Student: The target is RNA polymerase subunit sigma: MNGESALAPDAEDTALLARIATGSEAAMGVFYHRHEARVYAFVMQRLGNAADAAEVLNEVMLEVWRSAKHFAGRAKVTTWLLGIAHNRSIDLLRRRGRRAADSLDFDVVDDRPDPGPAAVAHAQNGEYIRRCMHGLPEAQRQVVHLTFFEDLPYGEIAEILSIPEGTVKTRMFHARKALAQCLEQLGARP

The starting minibinder is: MTLEELKENIFILKNEYLIILFKKAKEPGENDFDKQLELADEVHAELRKEIKKLEEEYERENA

Co-folded model of the target and the binder:
């Protein structure tokens, strides 16, 4: 029964994985569309390259197809999924002899409709945030993205990135100071 | 509100709360690691509350 809202509670994702595990291509298609932007945006924080991010997205979704039957339900589906994305993006960099992106231009996939008049006043802050995040070291950019754009607690971020939770906190601390300096230089005001 | 409007409003909130968090990083205690973690937790908790309000409004309108 798939009557749940587009707010995508973990139970709906778990049900999709169960159907994928039995070979449902329809469930895989639904899962792909629900999560493709999330995976793409996440791996772009490391890769900074649209072609590489698209390749990793494909590899992630193939691994979901292959591994859905092994999902034990001990973590949220999004935590599990982004852990796969983390590992596959590292593997791609190793295969290509590349470093994680630092201060590279990239297009974040943005499904938002065109902003209305009130949203135009807020669009400048979004642009300042994007510009300042582009200037962060990749590791700091990842923890800011996962904390605020994926709404994840530090423990889950630590699990996704396979680092100690104390490291997540330290990266966030330094990221916030760097972003504050950047936003002040741009004249950003809440 | 539509689903797309909900997504847009949540994105706007996230950007605004990031600016609020970073403004707080300049307050007294900015180099106090534990204080800064506490402030970040408070800001993030407030953001979660505001997102939940938007989600509940969407669900009521589309029930």
């Amino acid at each position: 029964m798939n009557g749940e809202s587009a707010l995508a509670p973990d139970a709906e994702d778990t049900a999709l994985l169960a159907r994928i595990a039995t070979g449902s291509e329809a469930a895989m298609g639904v899962f792909y569309h629900r999560h493709e932007a999330r995976v793409y945006a996440f791996v772009m924080q490391r890769l900074g390259n649209a072609a590489d991010a698209a390749e990793v997205l494909n590899e992630v979704m193939l691994e979901v197809w292959r591994s859905a039957k092994h999902f034990a339900g001990r973590a949220k589906v999004t935590t599990w999924l982004l852990g796969i994305a983390h590992n596959r993006s590292i593997d791609l960099l190793r295969r290509r002899g590349r470093r994680a992106a630092d201060s590279l231009d990239f297009d974040v996939v943005d499904d938002r409709p065109d902003p209305g008049p009130a949203a135009v006043a807020h669009a400048q802050n979004g642009e300042y945030i994007r510009r300042c995040m582009h200037g962060l070291p990749e590791a700091q950019r990842q923890v800011v993205h996962l904390t605020f754009f994926e709404d994840l607690p530090y423990g889950e971020i630590a699990e996704i990135l396979s680092i100690p939770e104390g490291t997540v906190k330290t990266r966030m601390f330094h990221a916030r100071k760097a972003l504050a300096q950047c936003l002040e230089q741009l004249g950003a005001r809440p | 509100m539509t689903l797309e409007e909900l997504k847009e409003n949540i994105f706007i909130l996230k950007n605004e709360y990031l600016i609020i968090l970073f403004k707080k990083a300049k307050e007294p205690g900015e180099n106090d690691f534990d204080k800064q973690l506490e402030l970040a937790d408070e800001v993030h908790a407030e953001l979660r509350k505001e997102i939940k309000k938007l989600e509940e409004e969407y669900e009521r309108e589309n029930a």

All structures and binding effects here are computed, not measured. Is the A63K candidate predicted to strengthen or weaken binding?

Tutor: Neither; predicted binding stays about the same. Position 63 is the binder's last residue, where neither alanine nor lysine keeps in contact with the target. The starting design remains the template, the best design so far, on which the next candidate is built.

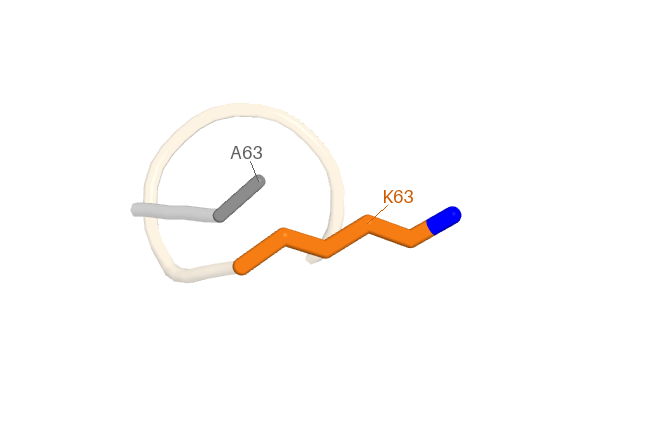
A63K has no target residue near enough to draw; close-ups show old side chains in gray, new ones in orange and target residues in blue. In every panel, a dashed line is a polar contact in that particular model; the discussion ignores those that don't recur across predictions.

Student: Is F11Q predicted to bind worse than the template?

Tutor: No, they're comparable. F11, in the binder's first helix, rests against target F149, which glutamine only grazes. Binder E8 also loses its salt bridge to target R112. Neither contact seems essential, and the template stays.

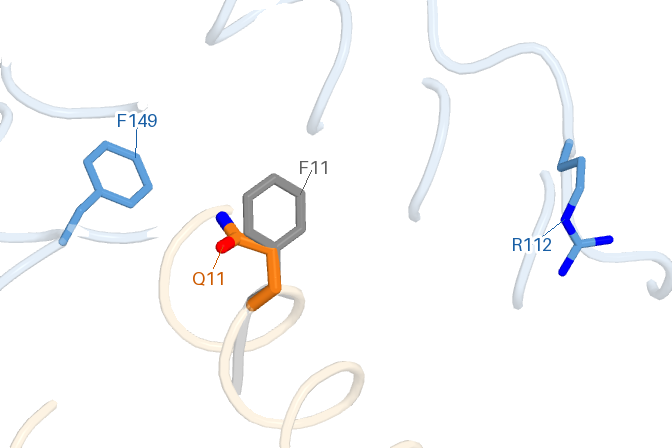
F11Q with target R112 and F149.

Student: What happens to binding if we go with I12S/E30W/D41Y?

Tutor: Predicted binding gets weaker, so these substitutions are dropped. In the template, I12 on the first helix lies against target H122, loop residue E30 brushes target F173 and K177, and D41 on the second helix just reaches target Y154. The candidate has no reliable placement on the target. Losing isoleucine's nonpolar bulk may matter, but no single substitution can be blamed.

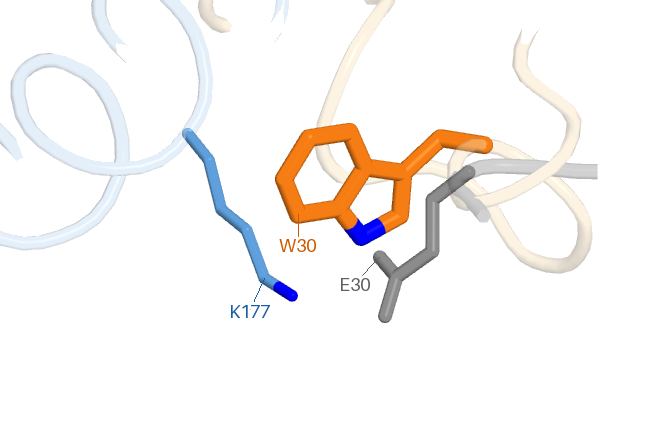
E30W with target K177.

Student: Is F33L expected to strengthen or weaken binding?

Tutor: Neither; the prediction is about level, and F33 stays. Its ring, on the second helix, sits against target K169, T170 and F173. The leucine candidate's placement is uncertain, so contacts cannot explain the tolerance.

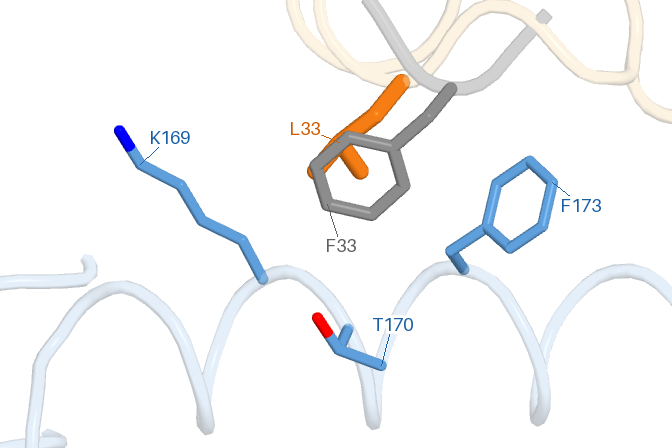
F33L with target K169, T170 and F173.

Student: Is L18Y/I19T/F22Q worse at binding than the template?

Tutor: Yes, it is predicted to be worse, and is set aside. These positions form a hydrophobic face of the first helix. L18 meets target I129, F148 and F149; I19 meets target N125, I129, R189 and P190; and F22 meets target R176, L179, A180 and L183. Each substitution adds a polar group, which plausibly suits this largely nonpolar surface poorly, though there is no dependable model of the new contacts.

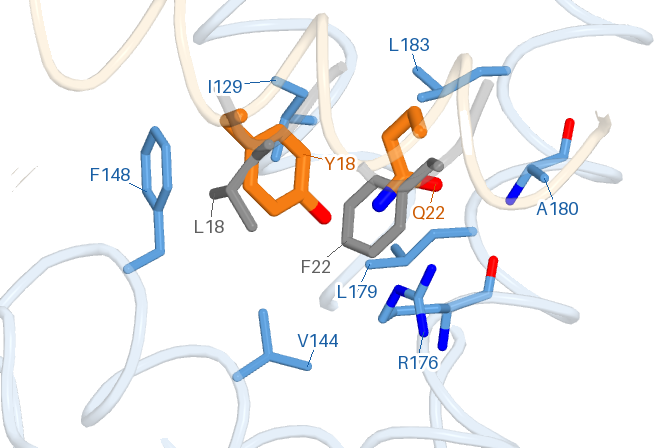
F22Q and L18Y with target residues including I129, F148, L179 and L183.

Student: What happens with K23Y/L37A/H44K?

Tutor: Predicted binding improves greatly, and this becomes the template. On the first helix, K23 touches only target P190, whereas tyrosine spreads across target A188, R189 and P190, hydrogen bonding to R189 and the A188 backbone. On the second helix, L37A exchanges contact with target K169 for Y154, and binder D34 gains a salt bridge to that lysine.

H44 already hydrogen bonds to target D151 and the T147 backbone. K44 keeps the backbone bond, adds another to the target's L152 backbone, lies against F148 and forms a salt bridge with D151. A long, positively charged side chain seems well matched to these oxygens, but the substitutions share the credit.

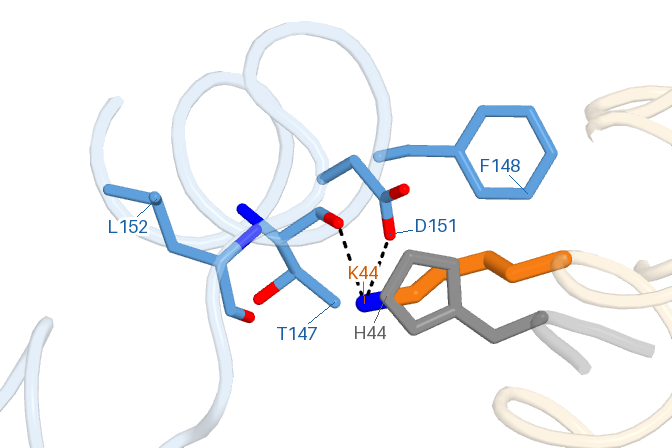
H44K with target T147, F148, D151 and L152.

Student: Is F22V predicted to strengthen or weaken binding?

Tutor: It is predicted to strengthen it, so V22 joins the template. Valine keeps the ring's contacts with target L179, A180 and L183 but gives up packing against R176, while binder Y23 loses its hydrogen bond to target R189. A compact hydrophobic residue may fit this target helix more comfortably, although the contacts alone don't explain the gain.

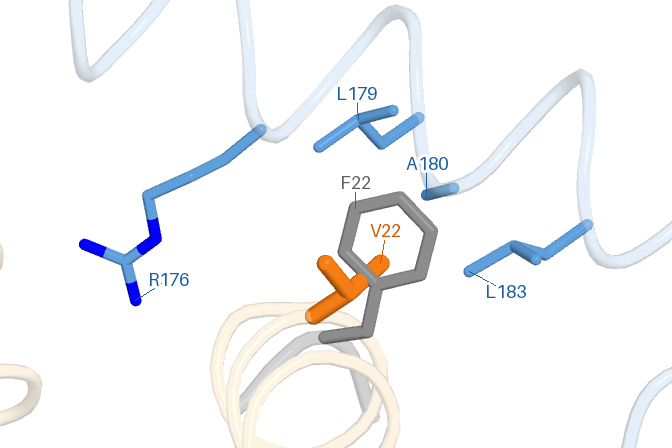
F22V with target R176, L179, A180 and L183.

Student: Does F33P bind worse than the template?

Tutor: No, they're predicted to be comparable, and the template is unchanged. Proline still touches target F173 but loses K169 and T170, so the full ring appears unnecessary. Proline often disrupts helices, but may be tolerated this near the start of one.

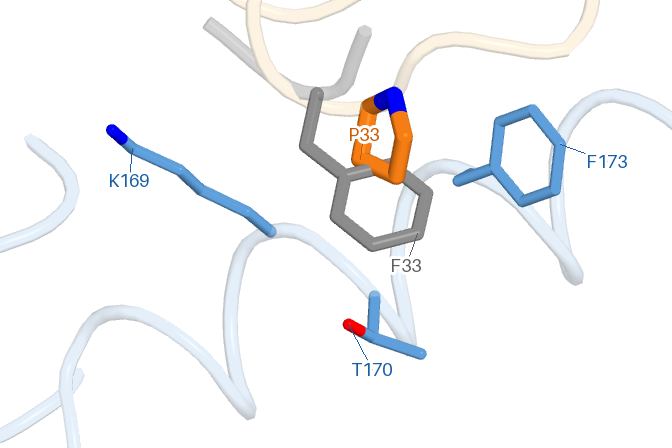
F33P with target K169, T170 and F173.

Student: What happens to binding with V22Y/Y23H/K44S?

Tutor: It is predicted to get much weaker, so none is kept. No trustworthy bound structure emerges, leaving only inference. Tyrosine brings bulk and a hydroxyl to valine's nonpolar site, histidine offers less surface than Y23 to target A188 and P190, and serine lacks the reach and charge for a salt bridge with target D151. Any of these could contribute.

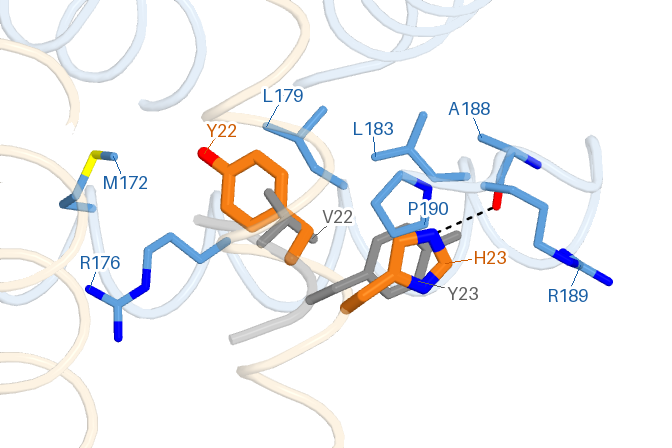
V22Y and Y23H with target residues including L179, L183, A188 and P190.

Student: Is N15I/F33A/Q36D expected to strengthen or weaken binding?

Tutor: Neither; predicted binding is similar, and the template stands. On the first helix, I15 retains asparagine's contacts with target G126 and I129 and adds N125 and F149. A33 loses target T170, and D36, on the second helix, replaces hydrogen bonds to target R176 with a salt bridge. The changes may each be neutral, or may offset one another.

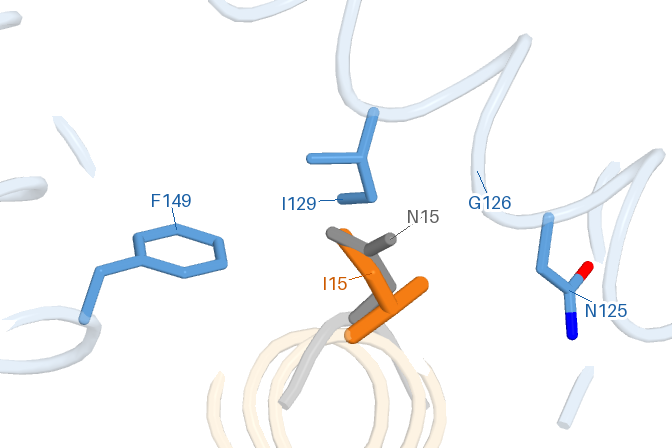
N15I with target N125, G126, I129 and F149.

Student: Is P28I predicted to be worse than the template?

Tutor: No, they're comparable, and P28 stays. Neither side chain at this binder loop position makes lasting contact with the target, so the extra hydrophobic surface probably goes unused.

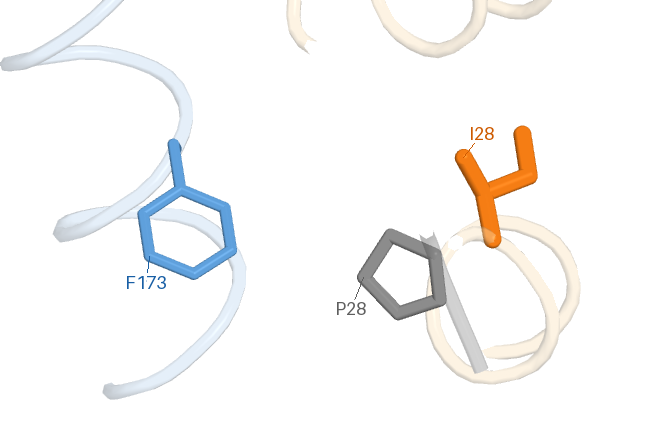
P28I with target F173.

Student: What happens if we go with Q36E?

Tutor: Predicted binding is roughly unchanged, so Q36 remains. Both side chains lie against target F173 and R176; glutamine hydrogen bonds to the arginine, while glutamate forms a salt bridge. As with the candidate carrying D36, adding a charge where a polar partnership already exists brings no evident advantage.

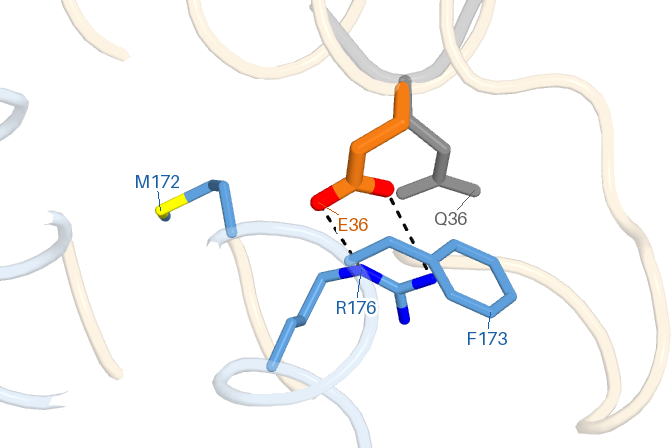
Q36E with target M172, F173 and R176.

Student: Is L18F/K44E/R48K predicted to strengthen or weaken binding?

Tutor: It is predicted to weaken it greatly, and is discarded. F18 keeps most of leucine's contacts, trading target F149 for L179. E44, however, loses lysine's backbone hydrogen bonds and its salt bridge to target D151, and only skims T147. Farther along the second helix, K48 loses arginine's salt bridge to the same aspartate. Binder F11 and K14 also let go of target F149. Charge repulsion near target D151 is a likely cause, though K44E is not tested alone.

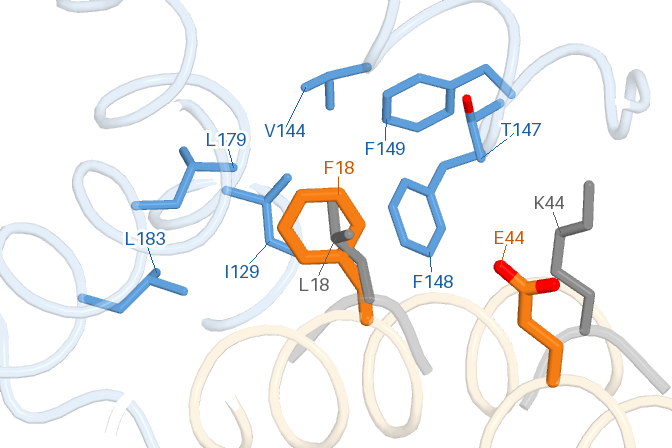
L18F and K44E with target residues including I129, T147, F148 and F149.

Student: Is L39Y worse at binding than the template?

Tutor: No, the predictions are comparable, and L39 stays. This second-helix leucine only brushes target R176, and the larger tyrosine finds no consistent partner.

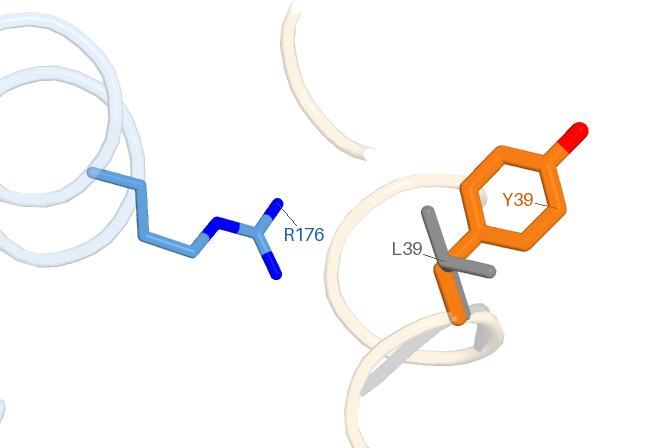
L39Y with target R176.

Student: What does I19L do to binding?

Tutor: Nothing much is predicted, so I19 stays. Leucine keeps target N125 and P190, loses I129, and picks up L183 and R189. Similarly sized hydrophobic side chains seem to serve equally here, despite touching different neighbors.

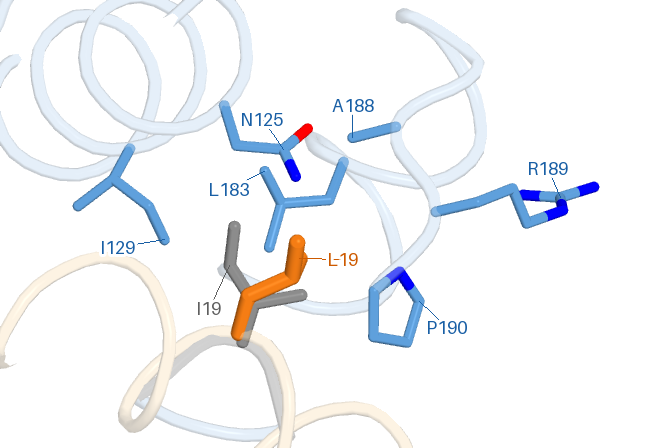
I19L with target residues including N125, I129, L183, R189 and P190.

Student: Is Y23W/V43L/L47K expected to strengthen or weaken binding?

Tutor: It is expected to weaken it, so the template holds. W23 still covers target A188 and P190 but lacks tyrosine's hydrogen bond to the A188 backbone. On the second helix, V43 and L47 both press against target F148. L43 hardly reaches it, while K47 instead hydrogen bonds to its backbone and forms a salt bridge with target D151. The new polar contacts may not repay the lost packing, but the effects cannot be separated.

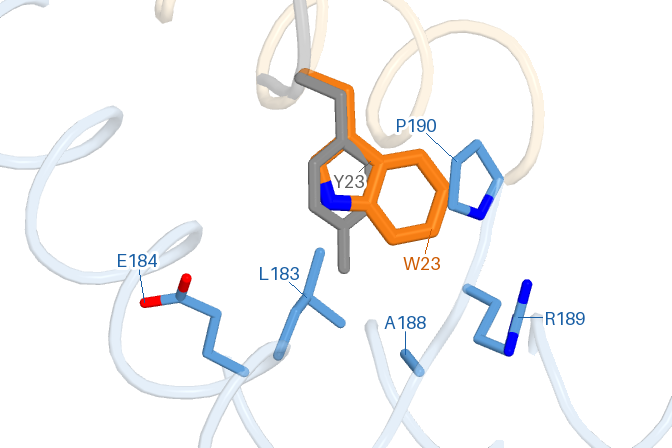
Y23W with target L183, E184, A188, R189 and P190.

Student: Is Y17F predicted to bind worse than the template?

Tutor: No, they're comparable, and Y17 is retained. Either ring at this first-helix position leans on target F148, suggesting that the hydroxyl contributes little.

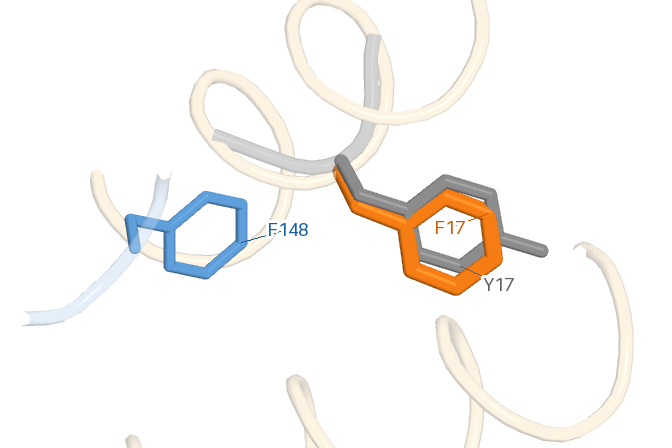
Y17F with target F148.

Student: What happens to binding if we go with L21F?

Tutor: Predicted binding improves, and F21 enters the template. Leucine, on the first helix, touches target F148 and R176. Phenylalanine keeps both and also reaches target M172, so the larger ring probably fills this space better. Nearby, binder V22 gains a backbone hydrogen bond to target R176 and binder Y23 reaches target L183, although binder Y17 loses contact with target F148.

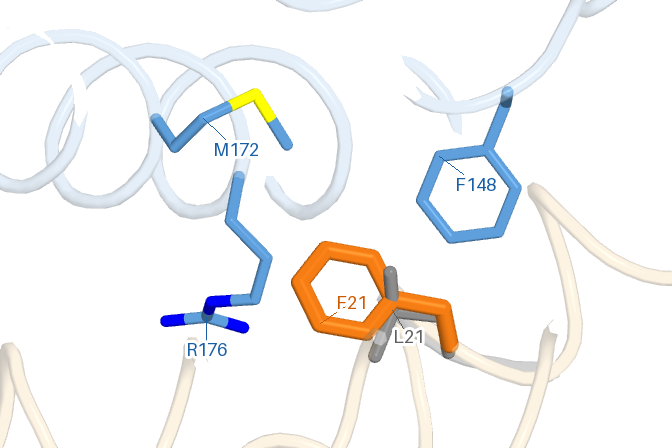
L21F with target F148, M172 and R176.

Student: Which design is best overall?

Tutor: The one carrying L21F/F22V/K23Y/L37A/H44K. It is predicted to bind far better than the start, with a confidently modelled interface: MTLEELKENIFILKNEYLIIFVYKAKEPGENDFDKQAELADEVKAELRKEIKKLEEEYERENA

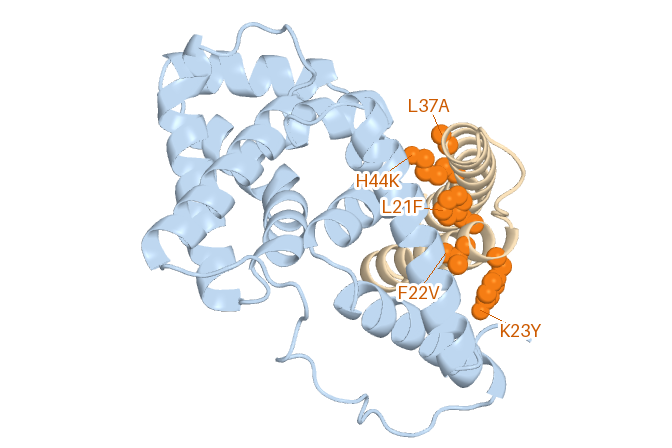
The final complex, with the target in pale blue, the binder in pale orange and side chains that differ from the start as orange spheres.

Student: So what does this target want from a binder?

Tutor: The predictions favor a hydrophobic face on the first helix, with L18 and I19 against target I129, an aromatic ring at 21 spanning target F148, M172 and R176, and a compact valine at 22 against target L179, A180 and L183. Single substitutions support a larger side chain at 21 and a smaller one at 22. Tyrosine at 23, beside target L183 and R189, is supported only as part of a group.

On the second helix, they favor positive charge near target D151, from K44 and R48, with K44 also bonding to the target's T147 and L152 backbone. Small nonpolar residues complete this face: A37 against target Y154, and A40 and V43 against target F148. That evidence comes from modelled contacts and combined substitutions.

The predictions argue against making the first helix's hydrophobic face polar, putting a short or acidic residue at 44, or sacrificing the second helix's packing against target F148, though each warning rests on grouped changes. Binder positions 11, 17, 28, 33, 36, 39 and 63 tolerate the substitutions tried, with no predicted gain.